Researcher: The target is a bacterial Cd(II)/Pb(II)-responsive transcriptional regulator.

Target sequence: MTIGDLAKAADCTTETVRYYEKQGLLPKPERGGNNYRTYGADHLERLRFVRNCRSLDLSQAEIAALLVLMQRPSADCDSVNTVLDEHIADVEARLRELRSLRDQLLALRKECQSKSTVGRCRILRGISHLGEHGTPHAR

Starting minibinder sequence: GPFYEFTIIVAETGNPDLAQPAFDKLMRAINAGEEAIKNDDSADARAYRLQLKQQRRAGKLFLKLVKQ

Computed backbone of the complex, before any changes:
């Protein structure tokens, strides 16, 4: 099938297909007699797998690791578990960071004063002083 | 870049003699990237550190697999 047929079958763009090929997440296409790119069922299966991994927010490095492991069926299954456990830990770390960010924004928002001007804005002052003590504060 | 180069060598050749120099190049690139942003606490720097950390994890796994 052509690159257009592959992209349509996987519900993505030809730009996405070329991007994943360039990143090494798809195997190189076969070349026809006139150097024409030809994709097979294995390319479609791989592309769908990569897209499903992206929907789980797996990074390109993590997807590459899973793809390499899939090529080595005798490899230790614990390697797959390790990739997933490390990804889960990274997701949990991001949740903690987002919770901290939300708490900072809520603290700044509590500085809101109606009828204030931009020059007298306590929220803007709080942002200007971030990092001095790890939280906004008035001097 | 170096991670893609190393991944291709592992996935397409599985050759330890080709993999080791590509791994060493990857580790040098990751170390340089971490050094370049070591004092940057921005959100972009944190995202880049995570990317480098994930590349290091995958790279170590790839080298282990090639040696098997």
């Amino acid at each position: 099938m052509t690159i257009g047929d592959l992209a349509k079958a996987a519900d993505c763009t030809t730009e996405t297909v070329r991007y994943y090929e360039k990143q090494g997440l798809l195997p190189k296409p076969e070349r026809g007699g006139n150097n024409y790119r030809t994709y097979g069922a294995d390319h479609l299966e791989r592309l769908r797998f990569v897209r499903n991994c992206r929907s789980l927010d797996l990074s390109q490095a993590e997807i590459a690791a899973l793809l390499v492991l899939m090529q080595r069926p005798s490899a230790d299954c614990d390697s797959v578990n390790t990739v997933l456990d490390e990804h889960i830990a990274d997701v949990e770390a991001r949740l903690r960071e987002l919770r901290s960010l939300r708490d900072q924004l809520l603290a700044l928002r509590k500085e809101c004063q109606s009828k204030s001007t931009v020059g007298r804005c306590r929220i803007l002052r709080g942002i200007s002083h971030l990092g001095e003590h790890g939280t906004p504060h008035a001097r | 870049g170096p991670f893609y180069e190393f991944t291709i060598i592992v996935a397409e050749t599985g050759n330890p003699d080709l993999a080791q120099p590509a791994f060493d190049k990857l580790m040098r690139a990751i170390n340089a990237g971490e050094e370049a942003i070591k004092n940057d606490d921005s959100a972009d720097a944190r995202a880049y550190r995570l990317q480098l950390k994930q590349q290091r994890r995958a790279g170590k796994l790839f080298l282990k697999l090639v040696k098997q």

Modeller: All structures and binding outcomes here are computed by a model, not measured.

Researcher: The first trial is K53H, in the binder's helix 3. What happens?

Modeller: The model makes it far less likely to bind than the start, which remains the incumbent. Binder K53 only grazes target D90, yet with histidine the binder cannot be placed reliably. Losing a long, positive side chain near that acid may matter, but so light a contact hardly explains the size of the drop.

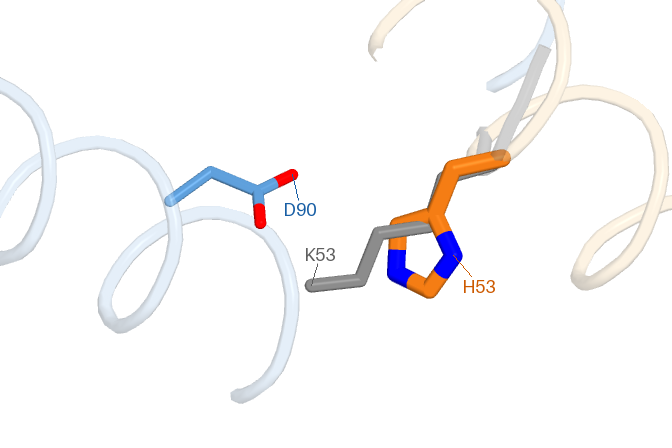
K53H beside target D90, with the old side chain in gray, the new one in orange and target residues in blue. Only one of the repeated predictions is pictured each time, with dashes for its possible hydrogen bonds; the description keeps to bonds found in a majority of the models.

Researcher: What about G14S in a binder loop, together with L50Y in helix 3?

Modeller: This variant is predicted to be more likely to bind and becomes the incumbent. Binder L50 rests against target D90; tyrosine keeps that contact and adds a hydrogen bond, which a leucine side chain cannot make. Binder Q54 trades its hydrogen bond to target S59 for packing, while S14, like glycine, only brushes target R72. Tyrosine looks the likelier contributor, but the edits are not separated.

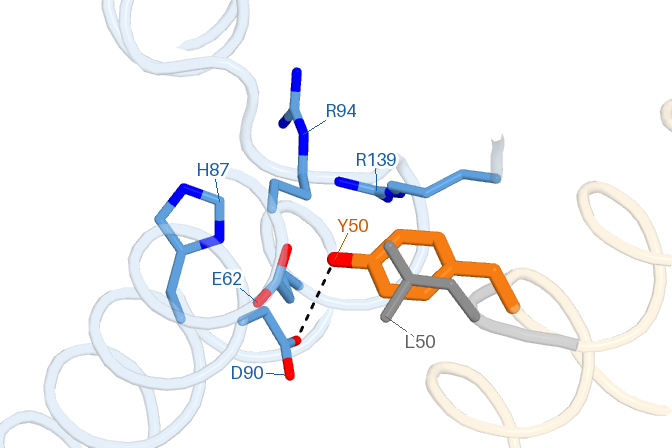
L50Y with target E62, H87, D90, R94 and R139.

Researcher: And R57Y with L61I, both in helix 3?

Modeller: Binding becomes far less likely in the model, so neither is kept. Binder R57 forms salt bridges with target E86 and D90, while binder L61 lightly touches target A65, L69, S79 and V83. The variant has no dependable bound arrangement. Removing a positive charge from between two acids is a plausible cause, though the β-branched isoleucine could also disturb the helix.

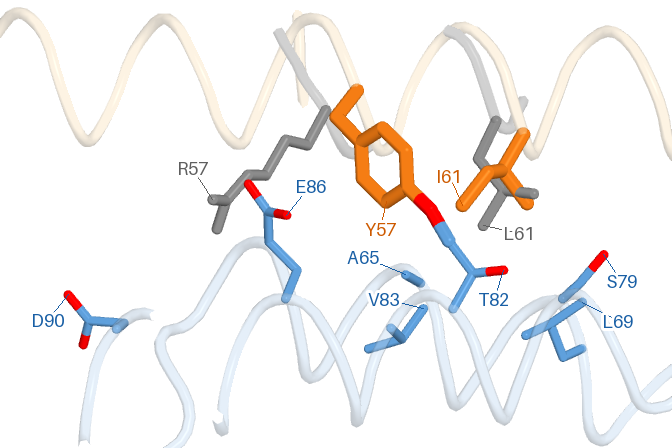
R57Y and L61I with target A65, L69, S79, V83, E86 and D90.

Researcher: How does Y50R with L61Y fare?

Modeller: It is far less likely to bind, by the model, and the incumbent stands. Binder Y50 had been hydrogen-bonded to target D90, and now no trustworthy complex emerges. Arginine could in principle pair with that acid, but may fit poorly; alternatively, tyrosine at binder position 61 may crowd the surface around target L69 and V83.

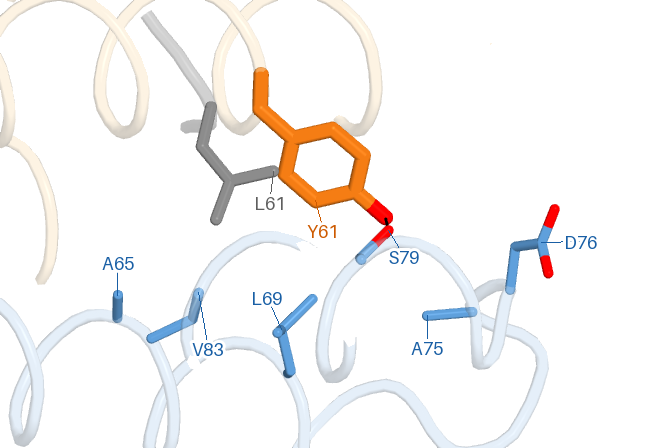
L61Y among target A65, L69, A75, D76, S79 and V83.

Researcher: What does Y4A do in helix 1?

Modeller: It raises the predicted likelihood of binding and is carried forward. Alanine sits against target Q23 just as tyrosine does, and binder I8 gains contact with target G24 in the adjoining loop. My inference is that removing the bulky ring lets helix 1 settle closer, helped perhaps by alanine's preference for helices.

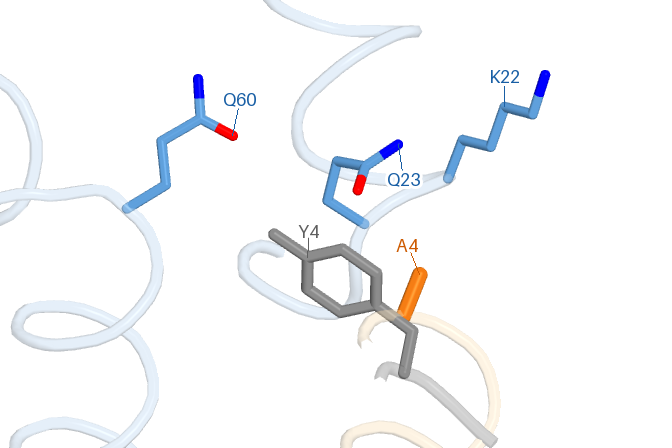
Y4A with target K22, Q23 and Q60.

Researcher: Next is S14G in the loop, with F62M in helix 3.

Modeller: The model finds this pair more likely to bind, and both edits enter the incumbent. Binder S14, by now hydrogen-bonded to target R72, gives way to a glycine with no lasting contact. Binder M62 covers the same target residues as phenylalanine: A64, A65 and V68. In helix 1, T7 reaches target G24 and A11 gains a backbone hydrogen bond to target Q71, while binder L61 and L65 lose their packing against target L69 and R72, respectively. Flexible methionine may mould better to this nonpolar patch, but neither edit is tested alone.

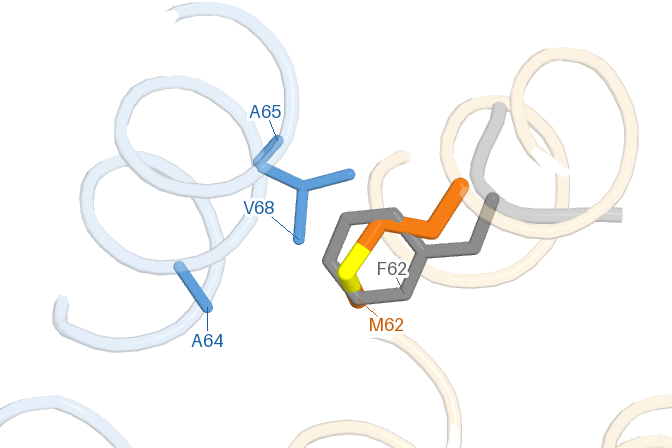
F62M with target A64, A65 and V68.

Researcher: And A11L, in helix 1?

Modeller: Leucine makes binding more likely in the prediction, so it stays. Binder A11 offers only its backbone hydrogen bond to target Q71. L11 preserves that bond and lays its side chain against target L67, V68 and Q71, and binder L65 also gains contact with target V68. The larger side chain probably buries hydrophobic surface that alanine leaves uncovered.

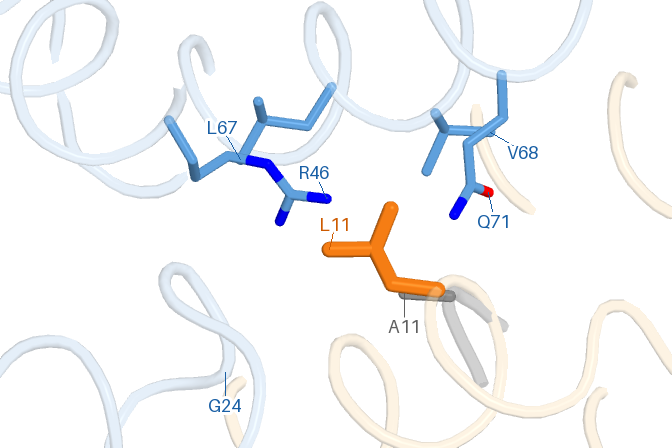
A11L with target G24, R46, L67, V68 and Q71.

Researcher: What about F3L, near the start of that helix?

Modeller: That design is less likely to bind, by the model, and F3 is retained. The binder's phenylalanine lies across target A61 and A64, whereas leucine meets target Q60 and A61. Binder T7 and Q55 pick up target A64 and A61, respectively, but binder Y50 leaves target D90 to hydrogen-bond with E97. A broad ring seems to suit the two small alanines and may help hold the whole binder in register.

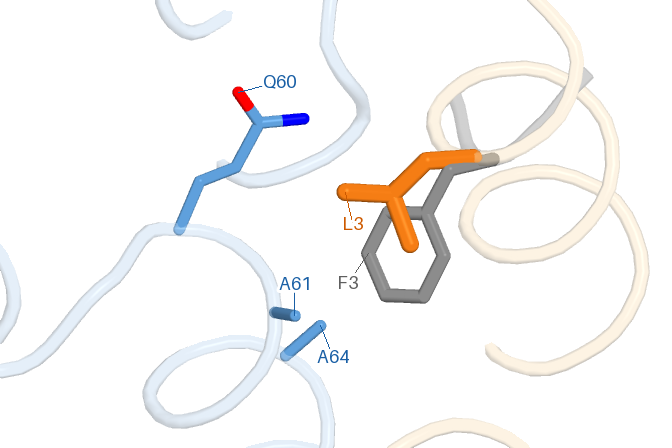
F3L with target Q60, A61 and A64.

Researcher: How does V66H do, toward the end of helix 3?

Modeller: The predicted chance of binding falls, and valine stays. Either side chain only skims target R72, and binder L61 gains contact with target S79. These contacts do not explain the loss.

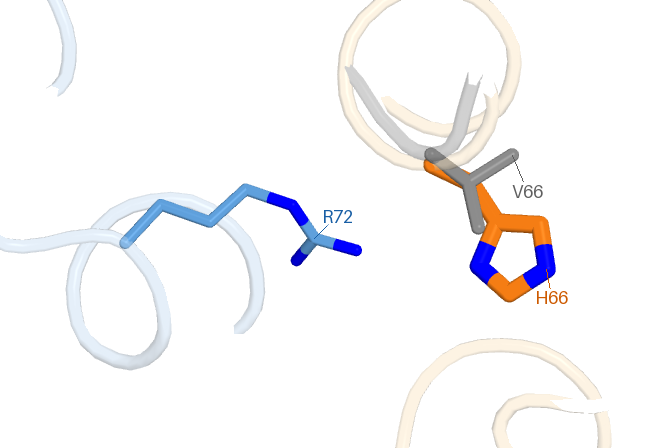
V66H beside target R72.

Researcher: Suppose L11S in helix 1 comes with Q54Y in helix 3.

Modeller: The model rates that far less likely to bind, and both are dropped. Binder S11 keeps the backbone hydrogen bond to target Q71 but loses leucine's packing against target L67, V68 and Q71. Binder Q54 touches target E62 and hydrogen-bonds to D90; tyrosine instead leans on target S59. Binder Y50 also lets go of target D90, and binder L65 loses its backbone bond to target R72. Hydrophobic and polar contacts go together, so either edit or both could be responsible.

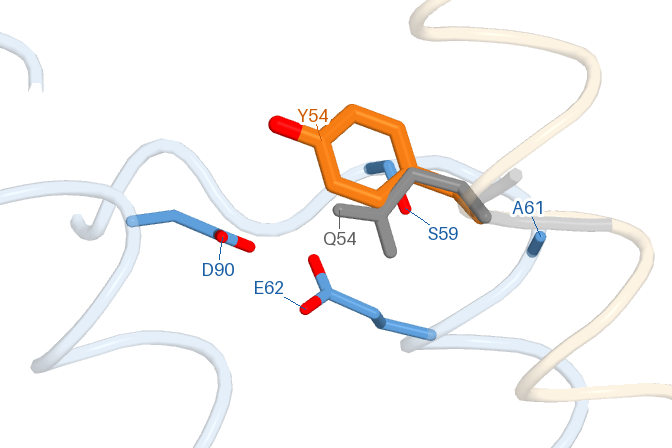
Q54Y with target S59, A61, E62 and D90.

Researcher: What happens with R46M in the binder's helix 3?

Modeller: The modelled likelihood of binding is about the same, and the incumbent holds. The arginine only grazes target R139, and methionine finds no steady partner. Removing a positive charge near another might seem helpful, but this position appears too peripheral to matter much.

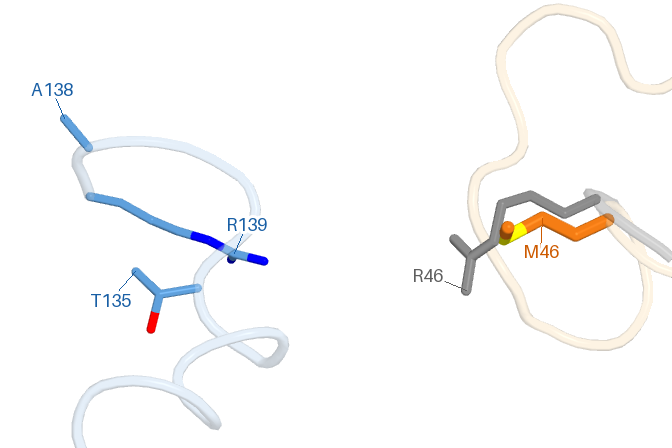
Binder R46M with target T135, A138 and R139.

Researcher: And L65D, further along helix 3?

Modeller: Binding is predicted to be less likely, so leucine remains. Binder L65 nestles against target V68 and L69 and makes a backbone hydrogen bond to R72. Aspartate still touches both nonpolar residues and forms a salt bridge with target R72. Binder R46 also gains target A138 and R139, and binder L61 gains target L69. The cost of shielding a charge from water beside hydrophobic side chains probably outweighs these additions.

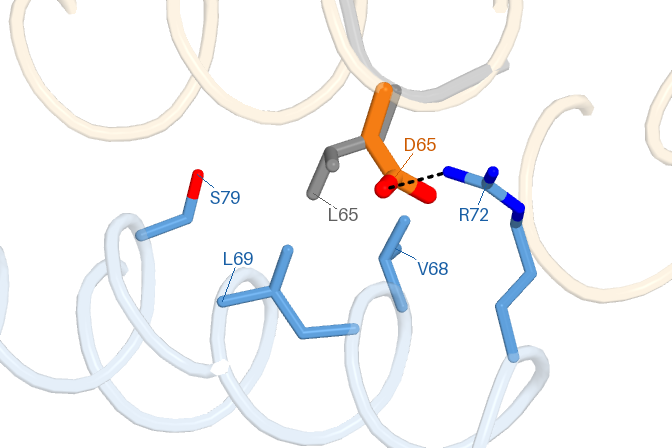
L65D with target V68, L69, R72 and S79.

Researcher: What of E12D in helix 1, with G14Y in the loop?

Modeller: This pair comes out less likely to bind in the model and is set aside. Binder E12 has a faint contact with target K28, which the shorter aspartate lacks. Binder Y14 rests on target R72, which glycine only brushes, but binder L11 loses its packing against target Q71. Aspartate may weaken the helix, or the ring may shift its end; the trial cannot distinguish these.

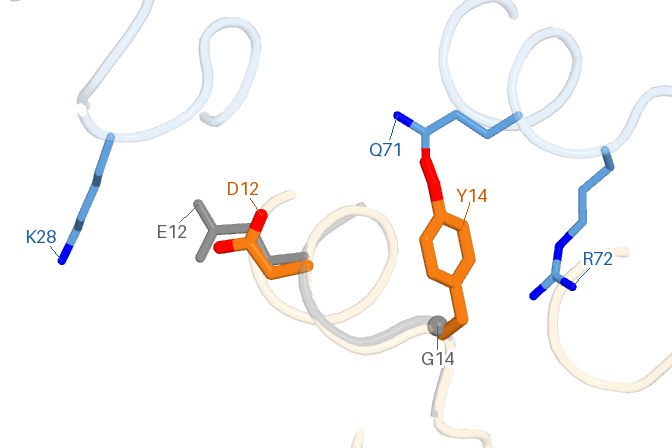
G14Y and E12D with target K28, Q71 and R72.

Researcher: And G14D alone?

Modeller: It leaves the predicted chance of binding essentially unchanged, and glycine stays. Aspartate turns a glancing contact with target R72 into a salt bridge, and binder L65 gains packing against that arginine too. A charge pair between two loops may only repay what it costs in hydration and flexibility.

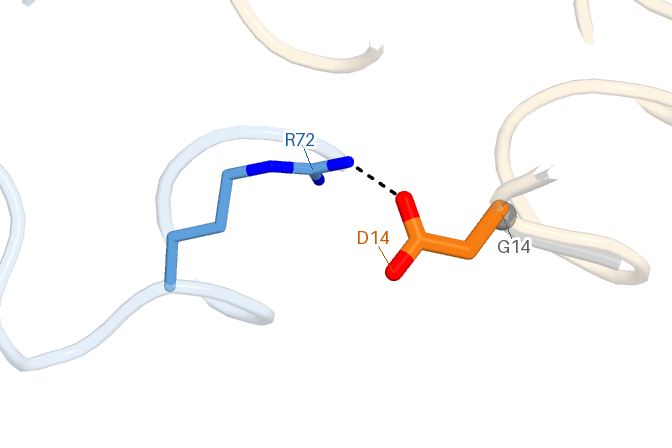
G14D beside target R72.

Researcher: How about E12Y with G14K?

Modeller: By the model, it is about as likely to bind as the incumbent, which is retained. Where binder E12 hardly reaches target K28, tyrosine lies against target G24 and P27 and hydrogen-bonds to the G24 backbone and to target R46. Binder K14 skims target Q71 instead of R72, and binder L61 gains target S79. The added contacts bring no net benefit, and it is unclear whether the edits offset each other.

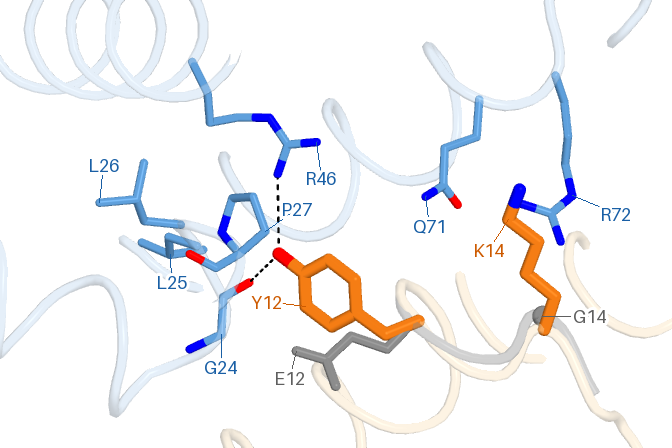
E12Y and G14K with target G24, P27, R46, Q71 and R72.

Researcher: What does G14Q give?

Modeller: There is no real change in the predicted likelihood of binding, so it is not adopted. Glutamine settles against target Q71, in place of glycine's light touch on target R72. Together with G14D, this suggests that the loop position accepts polar side chains without profiting from them.

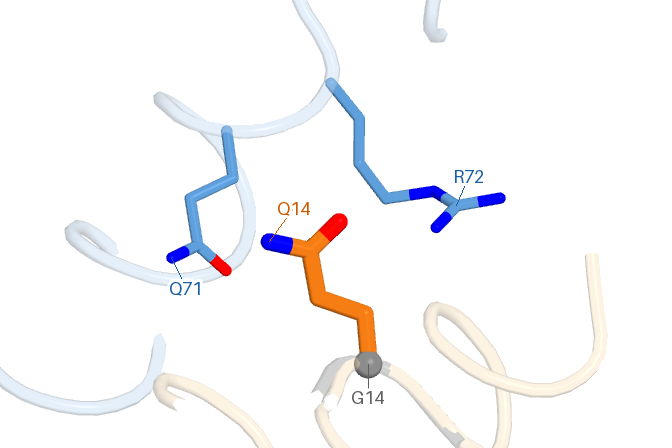
G14Q with target Q71 and R72.

Researcher: And V10Y, in helix 1?

Modeller: The model judges it far less likely to bind, and valine is kept. Binder V10 sits against target V68; with tyrosine, no reliable placement is found. Binder L11, M62 and L65 also gather around target V68, so there is probably no room for a large ring with a polar tip.

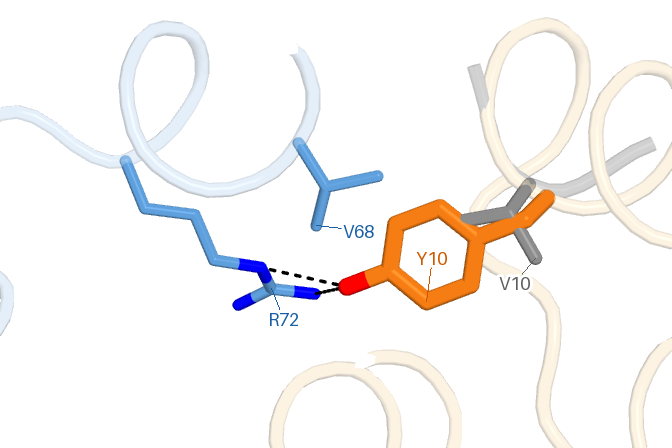
V10Y with target V68 and R72.

Researcher: Which design is best overall?

Modeller: The incumbent carrying Y4A, A11L, L50Y and F62M, with position 14 back at glycine. By the model it is far more likely to bind than the start, and its interface is predicted with confidence.

Final sequence: GPFAEFTIIVLETGNPDLAQPAFDKLMRAINAGEEAIKNDDSADARAYRYQLKQQRRAGKLMLKLVKQ

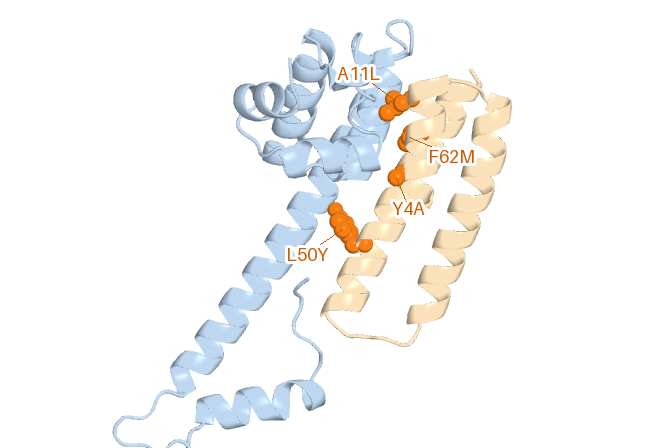
The whole final complex, with the target in pale blue, the binder in pale orange and side chains that differ from the start as orange spheres.

Researcher: What does this target want from a binder?

Modeller: The predictions favor well-fitted nonpolar cover over the target helix from A61 to Q71. On the binder, that means an aromatic ring at 3, compact valine at 10, and leucines at 11 and 65. Methionine fits at 62, though its evidence comes from a paired edit. Small alanine is preferred to tyrosine at 4, with binder T7 and I8 lying against target G24.

They also favor polar partners for the target's acidic E86 and D90: positive R57 and the hydrogen-bond donors Y50 and Q54 on the binder. Each is changed only alongside another edit, so their individual shares are uncertain.

The predictions argue against a bulky ring at binder position 10, leucine at 3, aspartate at 65, and histidine at 53 or 66. Binder positions 14 and 46 look more tolerant, and an extra salt bridge or hydrogen bond at the rim does not by itself make predicted binding more likely.